The target is the UPF0235 protein D6682_06040 from unclassified Zetaproteobacteria: MIPEGVCDCGSDGLYLRVHAQPGARNPGVRGLHGNAVKVAVREAAEGGKANRAVAQVVAEGLGVTVRDVTVRSGRTARAKRLFIAGDAQLLRRRLLDWLGLREG

The starting binder is a nanobody, numbered sequentially along its chain: QVQLQESGGGLVQPGGSLRLSCAASGSISSINIMGWYRQTPGNQRELVATISRGGVTNYADSLKGRFTISRENAENTVYLQMNSLKPEDTAIYYCKYIEFRGYRPSEIYWGQGTQVTVSS

Predicted complex (target, then binder):
């Protein structure tokens, strides 16, 4: 079960709220922080590097290429909104599987 | 088709350690996630940990710090190092393989499970 506001289906892809945790030892997802997915990355909070790393973590978790993942807002903040191009319903299901929330 | 072979379960005393392994064979995709779920009788399978080919991990919050997932991509094998084991870790541990297929729904494969029992 995903908290309200964590993701939104658009016509051309999925919007996802992310809380970035820079400077971590290993990249990965670290559960939820409010209405956002916590994403740990090795890169320091230096603008573009952390954003690219966050996009890569999300791409690997959802099985898409990093080209399909765009940081739409929060480029200089830990709270970010990402857009993942593709079939929004399929991407949402992959997100649930990745987070371990849907196993019924 | 993907086949999963788990190993490394068994009986261990509290505070002990075990290392589970799961080897995937068959038609292995270039984009996949491997990992472990566990199940006790009467309950649903719960996430333990997963890892992508690129090393992106996801750990259940209650287990982080005690368990470490890793993988060797050349052998398509995932490992779960379980330290400081407690009786509540007793469960059947299932290997999970998720294969991504472009625009299509993911294919999910499960191993047969390996029993881990933590008891005095």

Every structure and outcome here is a computed prediction, with no experiment behind it.

What does P105D do in the binder's CDR3, where Pro105 only grazes the target's Leu90? It is predicted to strengthen binding and becomes the running best. Asp105 forms a backbone hydrogen bond to the target's Arg94, and framework Leu47 gains contact with target Gly100. Removing proline may free the loop, while an acid plausibly suits this arginine-bearing helix.

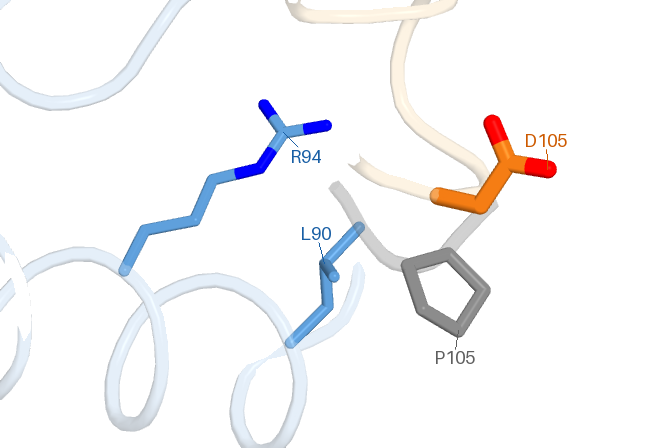
P105D near target Leu90 and Arg94, with the old side chain gray, the new one orange and target residues blue. These views use one predicted model apiece and draw its polar contacts as dashes; the discussion ignores those that don't recur across predictions.

How does S52K fare in CDR2, where Ser52 hydrogen-bonds to the target's Glu60? Predicted affinity falls sharply. The nanobody adopts a different pose, with Lys52 just brushing target Arg102. Despite its complementary charge, lysine is probably too long to take serine's place beside Glu60.

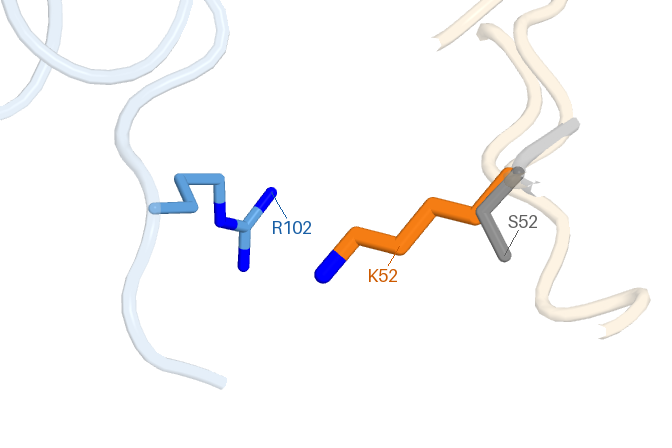
S52K and target Arg102, with the old binder laid onto the new pose.

What happens with V56D, at a CDR2 valine that rests against the target's Val57 and Glu60? This design scores far below the running best. No reliable pose emerges, so its contacts are unknown, but a carboxylate would likely be unwelcome between a hydrophobic side chain and another acid.

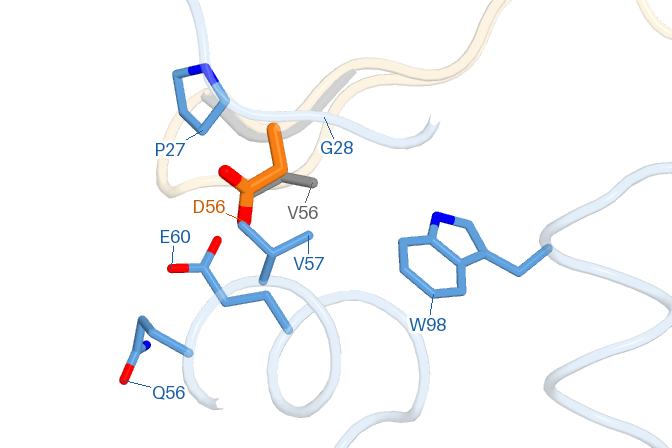
V56D laid onto the earlier pose, with target Val57, Glu60 and their neighbors.

And Y103P in CDR3? The binder's Tyr103 lies against target Val64 and Asp68, hydrogen-bonding to Asp68 and the backbone of Thr65. The mutation is predicted to destabilize the complex. Pro103 instead meets target Gly86 and Asp87, while the binder's Thr57 loses its hydrogen bonds to target Arg30. Proline may reshape the loop enough to disturb distant contacts.

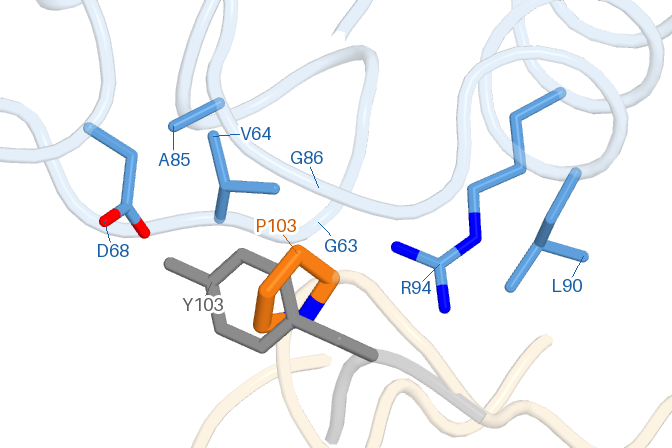
Y103P among target residues including Val64, Asp68 and Gly86.

What about V56Y, which puts an aromatic ring where the binder's valine meets target Val57 and Glu60? It outperforms the running best in silico and is carried forward. Tyr56 keeps both contacts and also reaches target Pro27 and Gln56, while the binder's Ser52 now packs against Glu60. The broad ring seems to cover surface that valine leaves open, without the charge of aspartate.

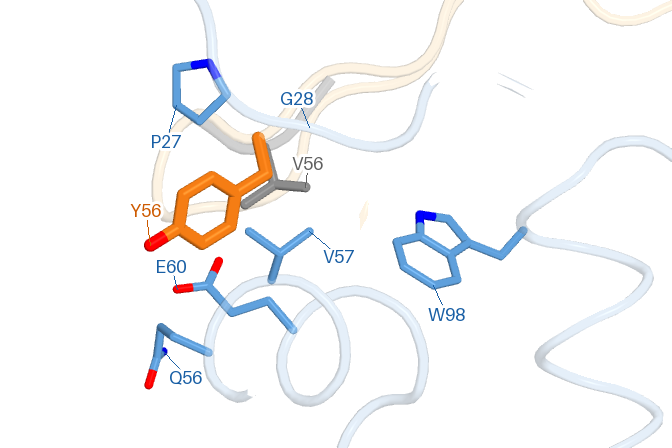
V56Y with target Pro27, Gln56, Val57 and Glu60.

What follows from K96A, at a CDR3 lysine that forms a salt bridge with the target's Asp97? The mutation is predicted to weaken binding greatly, and the complex has no dependable pose. Losing the charge pair may contribute, though the long side chain could also support the nanobody's own loop.

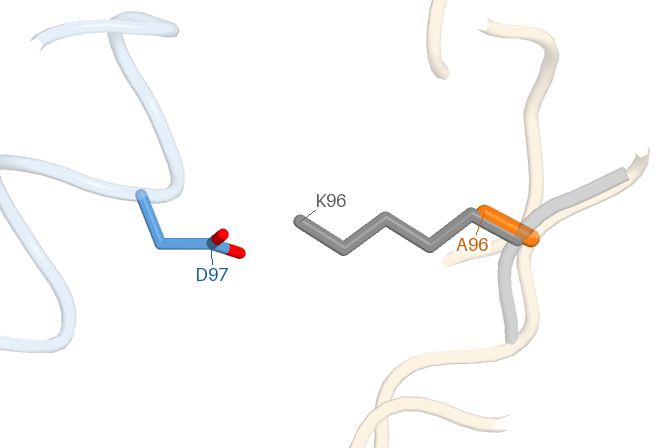
K96A laid onto the earlier pose, beside target Asp97.

How does Y103L compare, replacing the binder tyrosine that contacts target Val64, Thr65 and Asp68? Predicted affinity is essentially unchanged, and the running best stays. Leu103 retains only the Val64 contact, and the binder's Ile31 gains one with target Gly63. Tyrosine's hydrogen bonds thus look dispensable, suggesting that proline's cost comes from its constrained backbone.

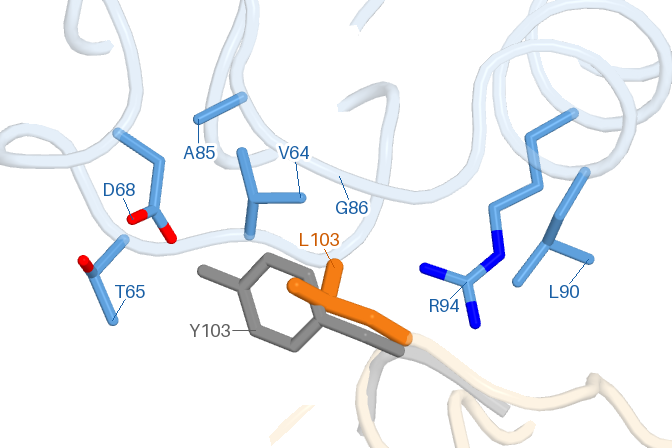
Y103L with target Val64, Thr65, Asp68 and surrounding residues.

What does F100W do to the CDR3 ring that sits against the target's Leu62, Gly63 and Arg94? It underperforms in silico. Trp100 touches the same residues, but the binder's Ser106 loses its hydrogen bond to Arg94. The larger ring finds no new partner and may crowd a site that phenylalanine already fills.

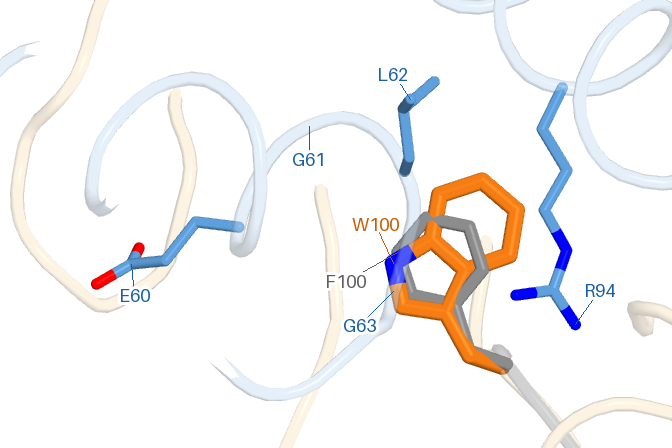
F100W with target Leu62, Gly63 and Arg94.

Does R104S matter, at a CDR3 arginine that only skims the target's Leu90? The design scores level with the running best and is not kept. Ser104 is just as peripheral, and the binder's Tyr103 loses its hydrogen bond to target Thr65 at no evident cost. Arginine's length and charge seem to add little here.

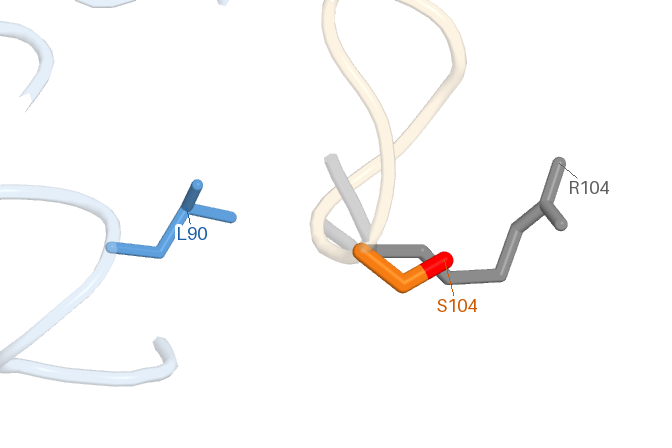
R104S next to target Leu90.

What comes of R53H in CDR2, where Arg53 makes only glancing contact with the target's Glu60? Predicted binding holds steady, so the running best stands. His53 packs against Glu60 as the binder's Ser52 stops doing so. In CDR3, Asp105 trades its backbone bond to target Arg94 for a salt bridge with Arg93, Arg104 takes up a backbone bond to Arg94, and Tyr103 releases target Thr65. These exchanges apparently cancel.

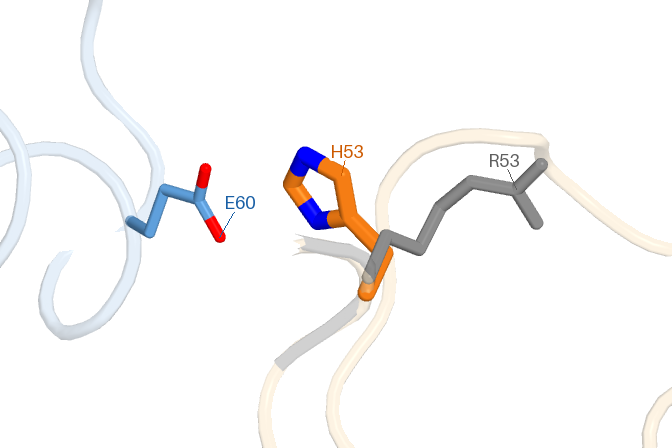
R53H beside target Glu60.

How about N58T, where CDR2's Asn58 leans on target Val29 and hydrogen-bonds to the backbone of target Trp98? Predicted affinity falls. Thr58 keeps the Val29 contact but loses the hydrogen bond, probably because it lacks the reach of asparagine's amide. CDR3 contacts shift too, with Tyr103 leaving target Thr65 and no longer packing against Asp68.

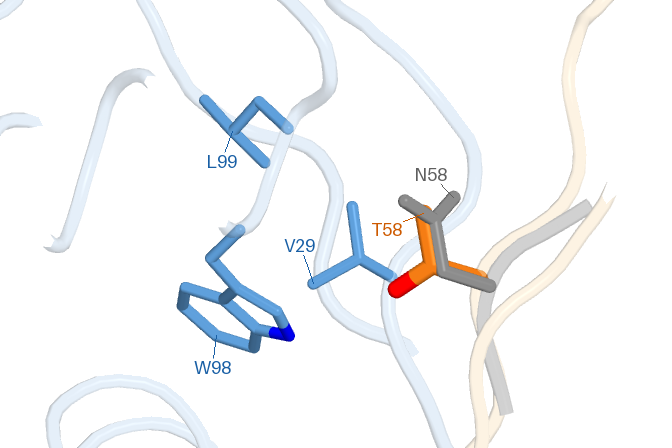
N58T with target Val29, Trp98 and Leu99.

What if R104H puts a ring in place of the binder arginine at the fringe of target Leu90? There is no appreciable change in silico, and the mutation is left behind. His104 lightly touches target Leu90 and Arg94. With arginine, serine and histidine performing alike, this side chain appears to matter little.

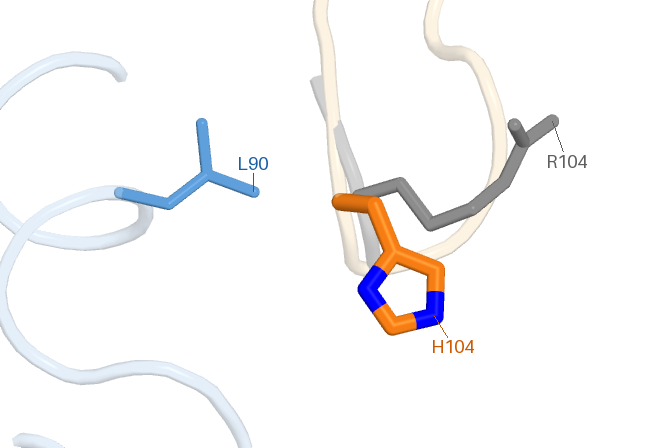
R104H near target Leu90.

What does the combination R53K/T57S/S106P do? The binder's Arg53 grazes target Glu60, and Ser106 hydrogen-bonds to target Arg94. Thr57 pairs its backbone with target Pro27 and Val29 and also hydrogen-bonds to Arg30. Together, the mutations are predicted to weaken binding. Lys53 remains marginal and Ser57 preserves threonine's bonds, while Pro106 loses the bond to Arg94 and neighboring CDR3 contacts rearrange. A stiffened loop is one possible cause, but no mutation can be singled out.

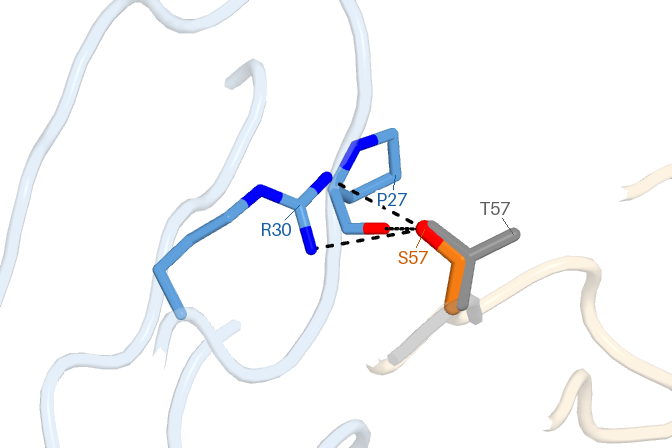
T57S with target Pro27 and Arg30.

How does S52T/R53S/G54R play out around the target's Glu60? The binder's Ser52 packs against it and hydrogen-bonds to it, Arg53 brushes it, and Gly54 bonds to it through the backbone. This design scores above the running best and replaces it, with all three mutations. Thr52 keeps serine's contacts, Ser53 adds a backbone hydrogen bond, and Arg54 adds packing and a salt bridge, all to Glu60. In CDR3, Asp105 switches to target Arg93, Arg104 bonds to Arg94 through its backbone, and Tyr103 loosens its hold. Surrounding the glutamate more fully is a plausible benefit, though the credit belongs to the set.

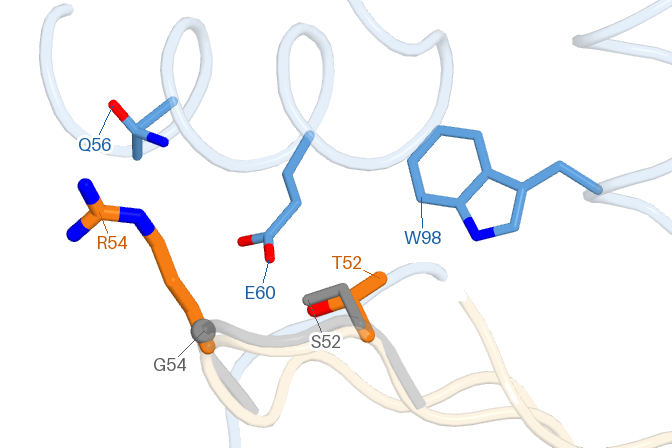
G54R and S52T with target Gln56, Glu60 and Trp98.

What is the effect of T57Y/G102Q/S106R? The binder's Thr57 bonds to target Pro27, Val29 and Arg30, while Ser106 and the backbone of Gly102 hydrogen-bond to target Arg94. The trio is predicted to destabilize the complex severely. Tyr57 gains target Asn26 but loses the backbone pairing with Pro27, Gln102 has no lasting contact, and Arg106 sits close to the target's Arg93. Charge repulsion, the loss of a flexible glycine and added bulk at position 57 could each contribute.

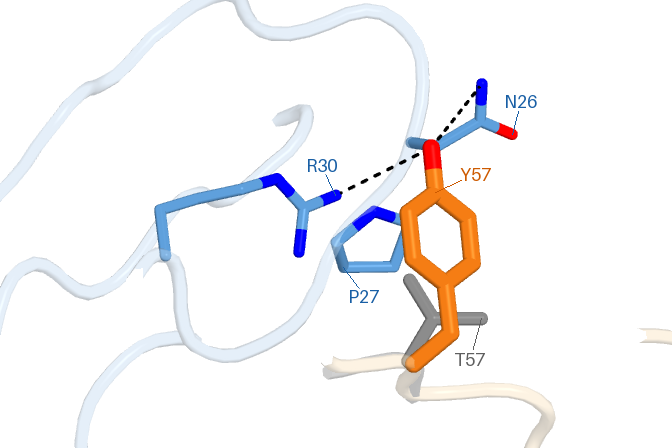
T57Y with target Asn26, Pro27 and Arg30.

Where does I33T/Y59P/S106E lead? CDR1's Ile33 rests on target Gly61, CDR2's Tyr59 skims target Val29, and Ser106 hydrogen-bonds to target Arg94. Predicted affinity hardly moves, and the running best is retained. Thr33 loses steady contact, Pro59 packs against target Arg30, and Glu106 forms salt bridges with target Arg93 and Arg94 but lies near the acidic Asp97. The binder's Lys96 and Asp105 lose their own salt bridges, so gains may offset losses. The Lys96 charge pair is apparently not essential in every setting.

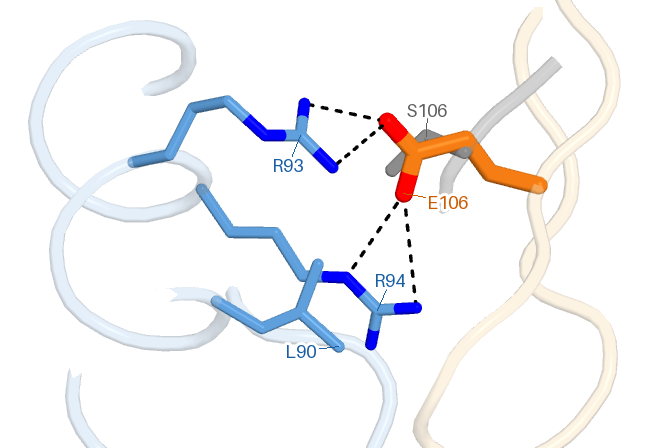
S106E with target Leu90, Arg93 and Arg94.

What does I33V do alone, shortening the binder side chain that covers target Gly61? The design underperforms in silico. Val33 only just reaches target Glu60 and Gly61, and the binder's Ser53 loses its backbone bond to Glu60. Isoleucine's extra carbon probably helps fill the space over the glycine. The earlier threonine may have carried a similar cost, masked by its companion mutations.

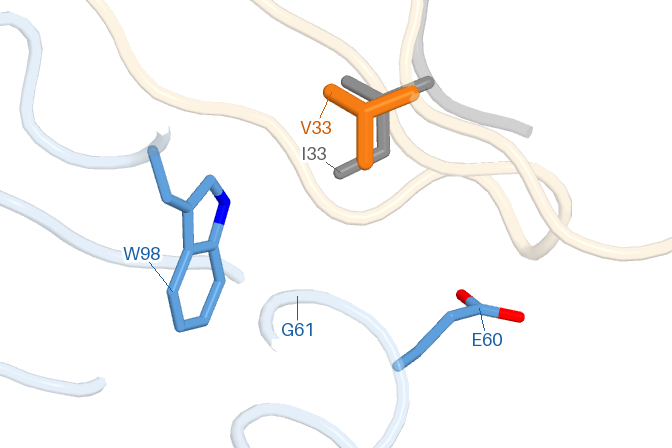
I33V with target Glu60, Gly61 and Trp98.

And what of the same trim in CDR3, I98V, where Ile98 has only faint contact with the target's Asp97? Predicted affinity rises, and this becomes the running best. Val98 touches Asp97 just as lightly, so the contacts do not explain the gain.

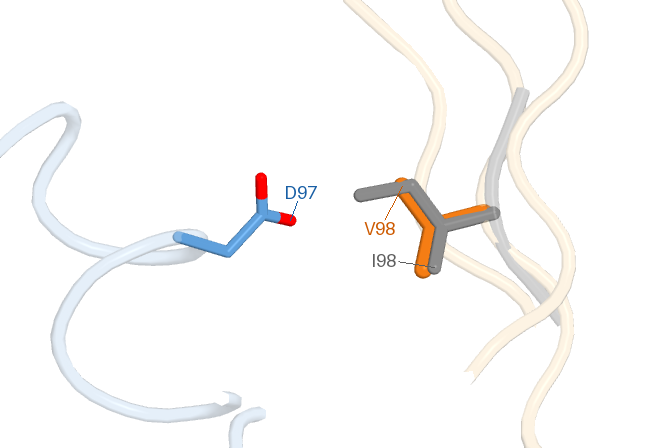
I98V beside target Asp97.

The best design overall carries S52T/R53S/G54R/V56Y/I98V/P105D and scores far above the starting nanobody, with a confidently modelled interface: QVQLQESGGGLVQPGGSLRLSCAASGSISSINIMGWYRQTPGNQRELVATITSRGYTNYADSLKGRFTISRENAENTVYLQMNSLKPEDTAIYYCKYVEFRGYRDSEIYWGQGTQVTVSS

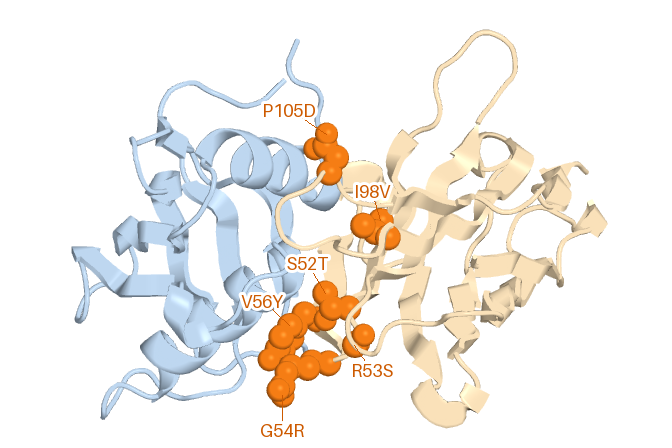
The final complex, with the target pale blue, the binder pale orange and the side chains that differ from the start as orange spheres.

For this target, the predictions favor a CDR2 that wraps around Glu60. That means a small hydroxyl side chain at binder position 52, Ser53 and Arg54 alongside it (favored as a set with Thr52), and a tyrosine at 56 spanning target Pro27, Gln56, Val57 and Glu60. The binder's Thr57 pairs with the target backbone at Pro27 and Val29, while Asn58 reaches the backbone of target Trp98. In CDR1, isoleucine at 33 is preferred to valine over target Gly61.

In CDR3, the predictions favor lysine at 96 opposite target Asp97, valine at 98, and phenylalanine at 100 against target Leu62, Gly63 and Arg94. The backbones of the binder's Gly102 and Arg104 hold Arg94, and an aspartate at 105 pairs with target Arg93. Position 104 accepts varied side chains, and 103 tolerates leucine.

The models argue against lysine at binder position 52, aspartate at 56, threonine at 58, alanine at 96, tryptophan at 100 and proline at 103. Bulk at 57, replacing Gly102, and proline or a positive charge at 106 also warrant caution, though that evidence comes only from combined mutations.